Nanobody variants against a Micromonospora flavin reductase

The surface that this nanobody covered on its target, a flavin reductase sequence from Micromonospora, had two parts. One was a loop near the N-terminus, rich in leucine, proline and arginine. The other lay further along the chain, where the end of a helix ran into a short loop.

Target sequence: MSVPHTPLRPLWLCRSCAAPWPCAPARLRLLQEYADDRVTLLVHLGGMLHDAAGELHRLHPDDGPTPTQLFTRFLGWAMRSTHPDRVPYPKI

Starting nanobody sequence: QVQLQESGGGLVQAGGSLRLSCTTSGRTSKLDGMSWFRQAPGEEREFVGAIYLIDGRKDYADSVKGRFTISRDNAKNTFYLQMNSLKTEDTAVYYCAAFVLITGGSYEIRAYWGQGTQVTVSS

Predicted complex (target, then binder):
Amino acid sequence: MSVPHTPLRPLWLCRSCAAPWPCAPARLRLLQEYADDRVTLLVHLGGMLHDAAGELHRLHPDDGPTPTQLFTRFLGWAMRSTHPDRVPYPKI
Amino acid sequence: QVQLQESGGGLVQAGGSLRLSCTTSGRTSKLDGMSWFRQAPGEEREFVGAIYLIDGRKDYADSVKGRFTISRDNAKNTFYLQMNSLKTEDTAVYYCAAFVLITGGSYEIRAYWGQGTQVTVSS
Repeated sequence: MSVPHTPLRPLWLCRSCAAPWPCAPARLRLLQEYADDRVTLLVHLGGMLHDAAGELHRLHPDDGPTPTQLFTRFLGWAMRSTHPDRVPYPKI
Repeated sequence: QVQLQESGGGLVQAGGSLRLSCTTSGRTSKLDGMSWFRQAPGEEREFVGAIYLIDGRKDYADSVKGRFTISRDNAKNTFYLQMNSLKTEDTAVYYCAAFVLITGGSYEIRAYWGQGTQVTVSS
């Protein structure tokens, strides 16, 4: 049984909804799958960012997505606060 | 913007063949790809196949490999889906979609969809 909302390469659109991958349902599935392992999720997404960068730049070598656009798209939504030592002091 | 019109759907017996057409119009010079999708009642839309316009490479879902073929006629601005050895599980509304990854010089992905054409495969 295939997993829905996977990327259609080399365009990197969702195979189910045609939105830019990772689409909202794919993001939710990935957060659930890696619920206890944010580092492994970020490594996985970083690998997909690498593949997408190469493939999308081959399609549009002069005007494809910038590194910032790719980072925001692939990693930004998964990079919630990563400060395990958030300020422990009470403000008082 | 891109307009898409599917045609060629209908009723066919299992083991039979059907050819769908997708005629494109409007701003078609910047298309990055064209795909066929299908949706059966109560199911999510499913990828069928694609043609990537930069190099003409084709890709198919495993469920249709060897049975379905995408082709293009540039003179007619038309994409085809040749469906052979049809099965009852191929029954669905078939949609063509065209993709543009760069719109107006910005990195804005757009998908343009046809209205769909019904394919019904009877046993």

All structures and changes in binding described here came from prediction, not measurement. Residues were numbered sequentially along each chain, with no antibody numbering scheme.

In the starting model, binder Y52 in CDR2 and F99 and I109 in CDR3 lay against the target's N-terminal loop, as did framework residues F37, F47 and W113. Binder D32, I54, L101, I102 and Y107 covered the second part, between target L59 and Q69. Each step made one substitution in the parent sequence, meaning the best design up to that point, and was judged against it.

Step 1. The binder was changed from Y to F at position 52, in CDR2, and the predicted outcome for binding was a large improvement. The tyrosine had hydrogen bonded to the backbone of target R9 and rested on P10 and L11. Phenylalanine lay along target L8, R9, P10 and L11, while binder R57 took over the backbone bond. A plain aromatic ring probably suited this largely nonpolar stretch better, particularly with another residue satisfying the backbone. F52 was carried forward.

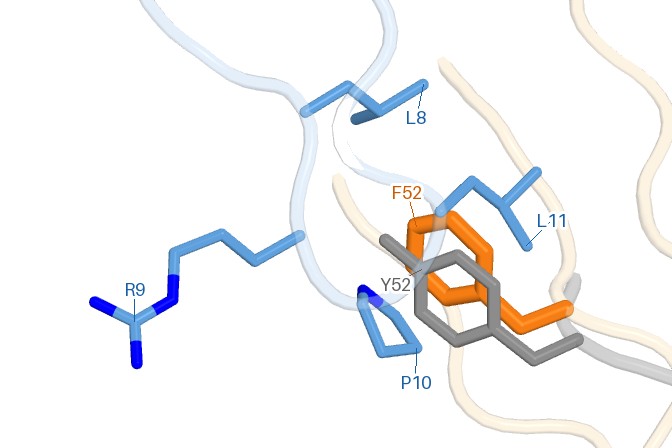
Y to F at position 52, with the old side chain in gray, the new one in orange and target L8, R9, P10 and L11 in blue. Dashes in these pictures mark polar contacts in a single prediction; the text counts only contacts that most of the models share.

Step 2. According to the prediction, the variant with D to A at position 32, in CDR1, bound the target better than the parent sequence. The aspartate had hydrogen bonded to target H60, whereas alanine touched target L11. Among several shifts nearby, binder K30 formed a salt bridge with target D63, binder T103 also met D63, and binder F99 reached target L8 while leaving A18. Removing a negative charge may have eased the approach to both the leucines and the acidic D63. A32 was kept.

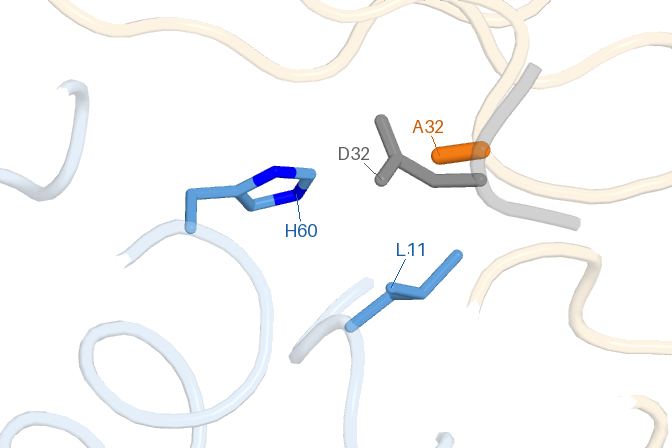
D to A at position 32, with target L11 and H60.

Step 3. With F to W at position 99, in CDR3, predicted recognition of the target was far poorer than in the parent sequence. The phenylalanine had sat among target L8, L11 and L13. The tryptophan variant could not be placed reliably on the target, so its contacts were unknown, although the larger ring may have been a poor fit among these leucines. F99 stayed.

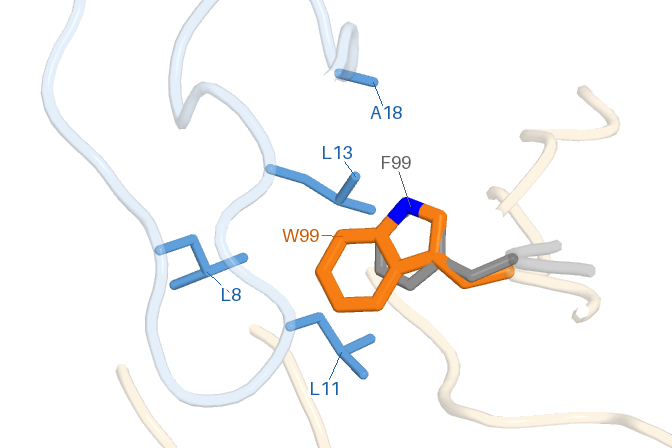
F to W at position 99, with target L8, L11, L13 and A18.

Step 4. Changing L to N at position 101, in CDR3, yielded a binder expected to grip the target far less firmly than the parent sequence. Leucine had leaned on target H60, and asparagine kept that contact and added a hydrogen bond to it. The contacts alone did not explain the decline. Possibly the new bond failed to repay the cost of taking an amide out of water. The substitution was dropped.

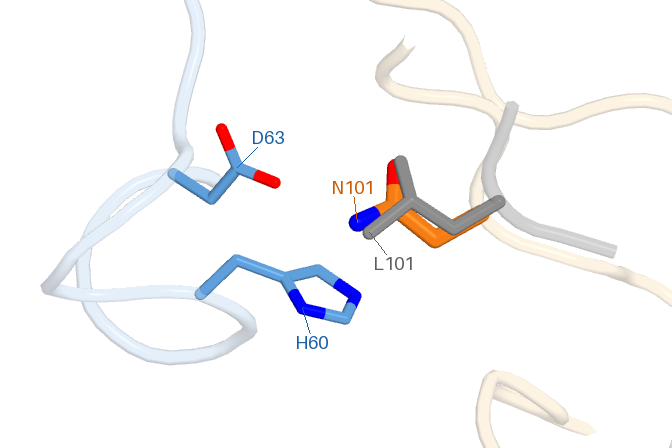
L to N at position 101, with target H60 and D63.

Step 5. The binder was changed from T to Y at position 103, in CDR3, and the computed outcome was a decline in binding. Threonine had touched target D63. Tyrosine lay against target H60 instead, and the salt bridge from binder K30 to D63 disappeared. The bulky ring seemed to disturb the arrangement around D63, and T103 was retained.

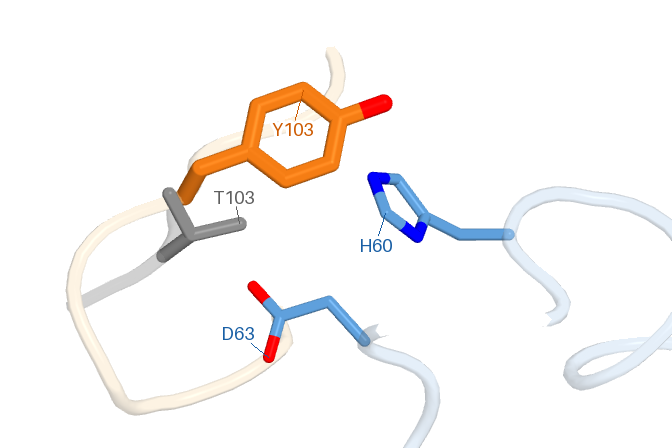
T to Y at position 103, with target H60 and D63.

Step 6. By prediction, the variant with I to Y at position 109, in CDR3, bound worse than the parent sequence. Tyrosine preserved the isoleucine's contacts with target L11 and L13 and extended to L56 and H60, hydrogen bonding to the histidine. Binder Y107 gained a bond to the backbone of target D63 but left L56, and binder K30 and T103 both lost hold of D63. The longer reach apparently did not make up for the neighbors it unsettled. I109 remained.

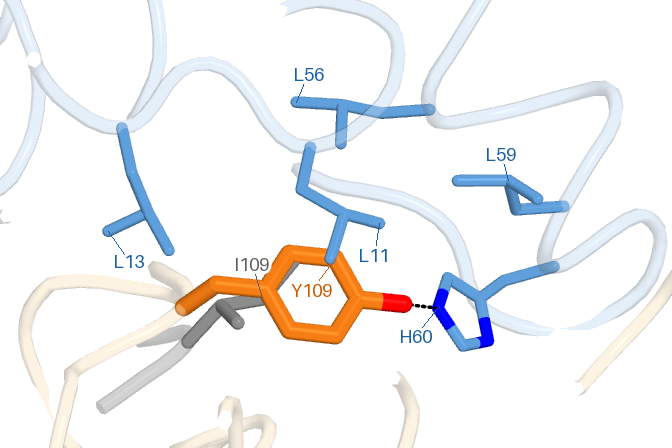
I to Y at position 109, with target L11, L13, L56, L59 and H60.

Step 7. In the variant with F to A at position 99, modelled recognition of the target was much poorer than in the parent sequence. Alanine lost the ring's contact with target L8 and only grazed L11 and L13, and binder A32 also came away from L11. A methyl group probably left the space among the leucines unfilled. The variant was set aside.

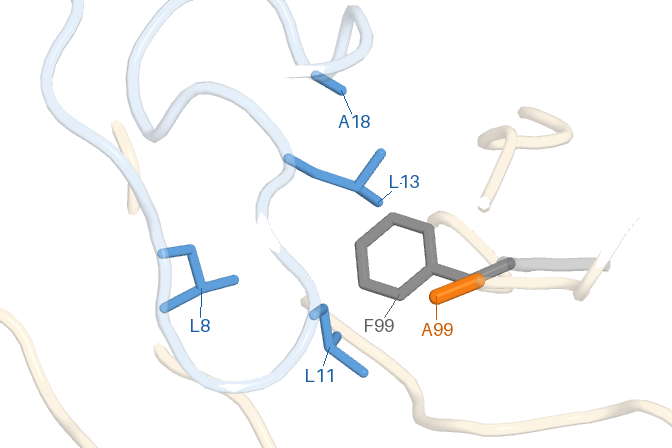
F to A at position 99, with target L8, L11, L13 and A18.

Step 8. Changing F to E at position 99 gave a binder predicted to hold the target much less firmly than the parent sequence. Glutamate still reached target L11 and L13 but not L8, and binder A32 again lost L11. Burying a carboxylate against leucines, which offer it no polar partner, was likely to be costly. The parent sequence was unchanged.

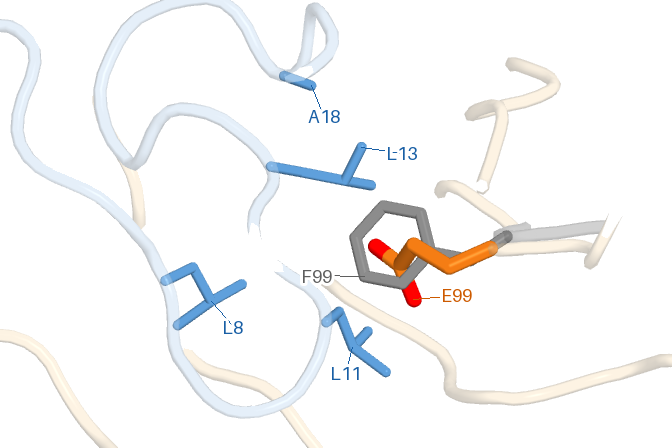
F to E at position 99, with target L8, L11, L13 and A18.

Step 9. The binder was changed from F to L at position 99, and the predicted result was a steep decline in binding. Leucine lay against target L11 and L13 but missed L8, while binder F37 gained a contact with target A18. Nonpolar character alone was evidently not enough, which suggested that the reach and flat shape of the phenyl ring mattered. F99 was kept.

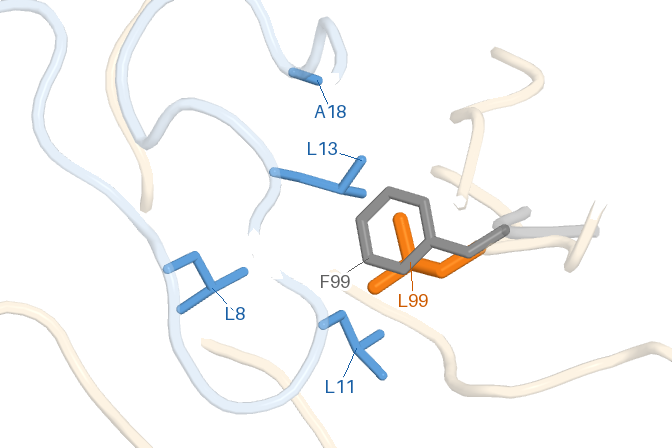
F to L at position 99, with target L8, L11, L13 and A18.

Step 10. According to the prediction, the variant with E to M at position 108, in CDR3, bound less well than the parent sequence. Glutamate had only brushed target P20, whereas methionine settled against target L56, H60, G64 and P65. Binder Y107 gave up target L56 and D63 and picked up R73, and binder K30 lost its salt bridge. Methionine may have competed for a surface that Y107 already covered. E108 stayed.

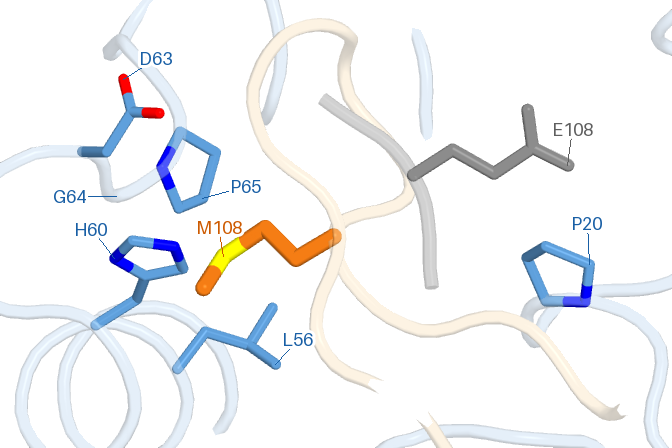
E to M at position 108, with target P20, L56, H60, D63, G64 and P65.

Step 11. With I to L at position 109, computed recognition of the target fell far below that of the parent sequence. Both isomers touched target L11 and L13, but with leucine, binder A32 lost target L11 and binder Y107 lost target D63. These modest differences did not fully explain so large a drop. Isoleucine's branch close to the backbone may have helped to set the shape of CDR3, and it was retained.

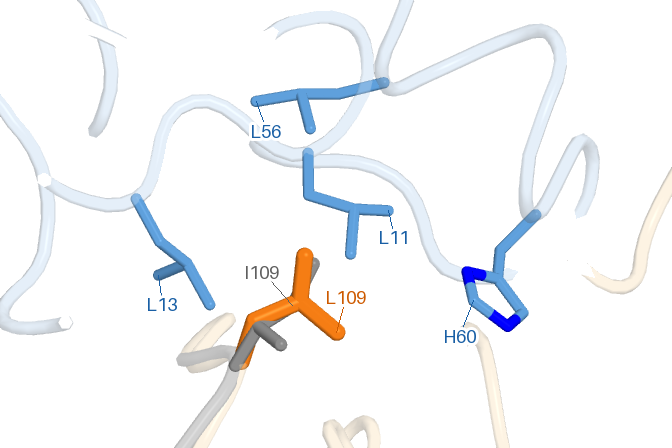
I to L at position 109, with target L11, L13, L56 and H60.

Step 12. Changing Y to S at position 107, in CDR3, yielded a binder modelled as gripping the target less firmly than the parent sequence. Tyrosine had spread across target L56, D63, G64 and P65. Serine replaced this with a hydrogen bond to the backbone of D63, probably only partial compensation for the broad face of the ring. The substitution was not adopted.

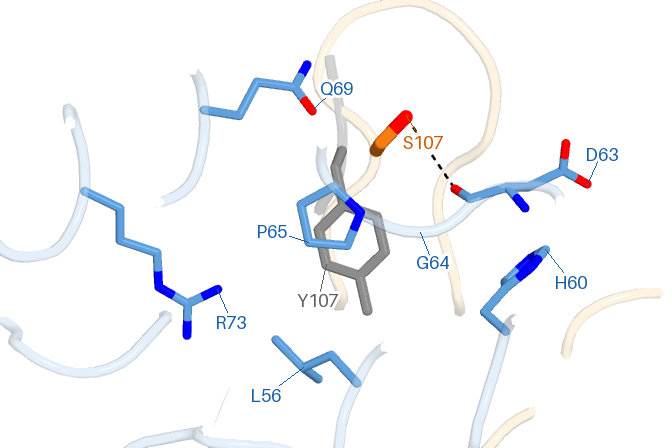
Y to S at position 107, with target L56, H60, D63, G64, P65, Q69 and R73.

Step 13. The binder was changed from L to A at position 101, and the predicted outcome for binding was an improvement. Alanine touched target H60, as leucine had. Binder Y107 left target D63 to rest on H60 and hydrogen bond to it, while binder T103 gained a hydrogen bond to D63. The smaller side chain appeared to make room for its neighbors without introducing a polar group, as asparagine had done. A101 joined F52 and A32 in the parent sequence.

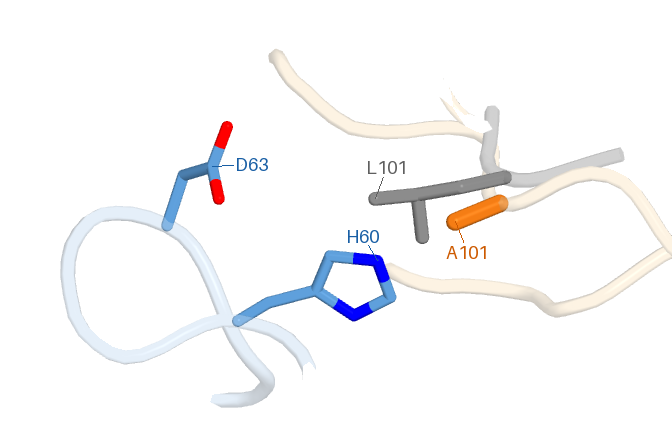
L to A at position 101, with target H60 and D63.

Step 14. The variant with F to V at position 99 was predicted to bind far worse than the parent sequence. No dependable model of the complex emerged, so valine's contacts could not be read. In line with the other substitutions here, a short, branched side chain seemed unlikely to span target L8, L11 and L13 as phenylalanine had. It was discarded.

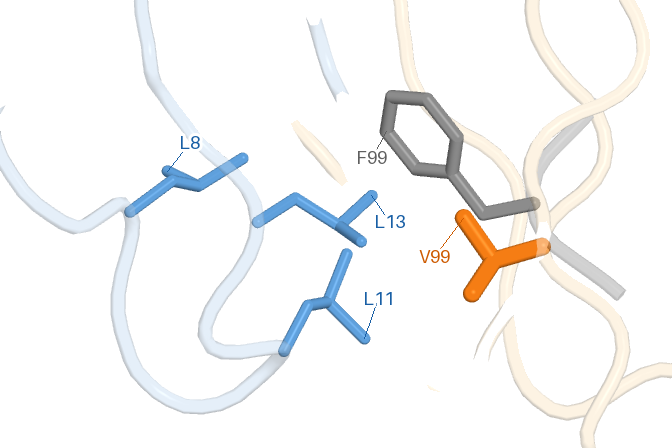
F to V at position 99, with target L8, L11 and L13.

Step 15. In the variant with Y to A at position 107, predicted recognition was far poorer than in the parent sequence. Tyrosine had covered target L56, H60, G64 and P65 and hydrogen bonded to H60. Alanine reached only P65, and the bond from binder T103 to target D63 also went. The tyrosine probably both covered this patch and steadied the surrounding part of CDR3. Y107 remained.

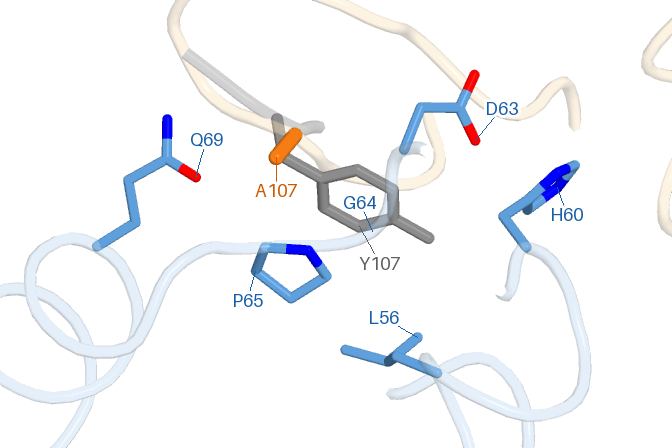
Y to A at position 107, with target L56, H60, D63, G64, P65 and Q69.

Step 16. Changing R to K at position 57, in CDR2, gave a binder expected to grip the target about as firmly as the parent sequence. Arginine had hydrogen bonded to the backbone of target R9. Lysine made no lasting contact with the target, while binder A32 gained one with target L59. Either the backbone bond contributed little or the new contact offset its loss. With no clear gain, R57 was kept.

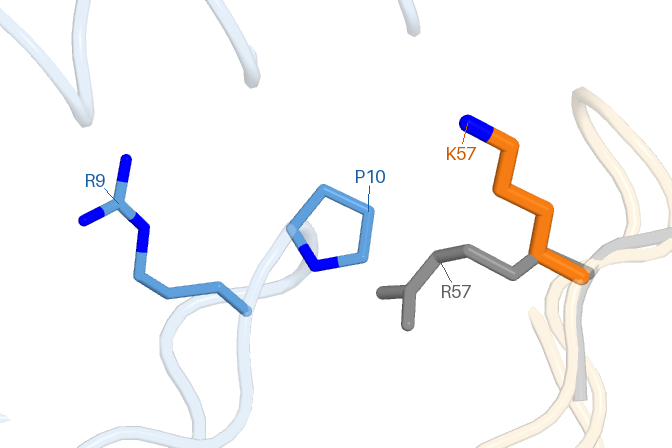
R to K at position 57, with target R9 and P10.

Step 17. The binder was changed from A to Y at position 101, and the computed outcome was a large decline in binding. Tyrosine touched target H60 as alanine had, but target D63 lost its salt bridge to binder K30 and all contact with binder T103. The large ring plausibly held these residues away from D63. A101 stayed.

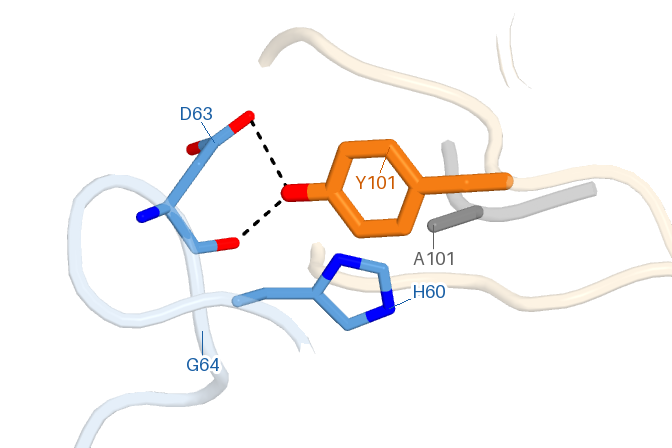
A to Y at position 101, with target H60, D63 and G64.

The best design overall was the one from step 13, which combined Y to F at position 52, D to A at position 32 and L to A at position 101. It was predicted to bind far better than the starting nanobody, and its interface was modelled with confidence.

Final nanobody sequence: QVQLQESGGGLVQAGGSLRLSCTTSGRTSKLAGMSWFRQAPGEEREFVGAIFLIDGRKDYADSVKGRFTISRDNAKNTFYLQMNSLKTEDTAVYYCAAFVAITGGSYEIRAYWGQGTQVTVSS

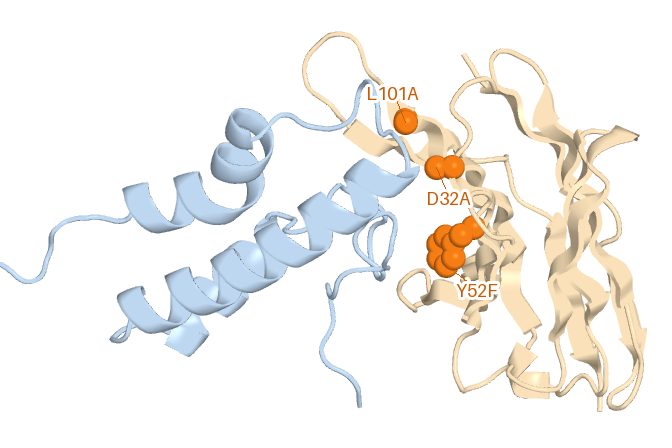
The whole final complex, with the target in pale blue, the binder in pale orange and the side chains that differ from the start (A32, F52 and A101) as orange spheres.

On the target's N-terminal loop, the predictions favored closely fitted nonpolar side chains over L8, P10, L11 and L13. These were phenylalanine at binder positions 52 and 99, isoleucine at 109 and alanine at 32. Shape appeared to count as much as hydrophobicity, since every replacement tried for F99, and even leucine for I109, fared far worse. Binder F47, W113 and D59, the last in a salt bridge with target R15, also met this loop but were never varied. Position 57 accepted lysine as well as arginine.

Around target H60 and D63, the predictions favored tyrosine at binder position 107, a small nonpolar residue at 101 and threonine at 103, with K30 free to pair with D63. They argued against an acidic residue at 32 or 99, an amide at 101, tyrosine at 101, 103 or 109, and methionine at 108. Several of these added contacts of their own yet lowered predicted binding, often while their neighbors lost hold of target D63.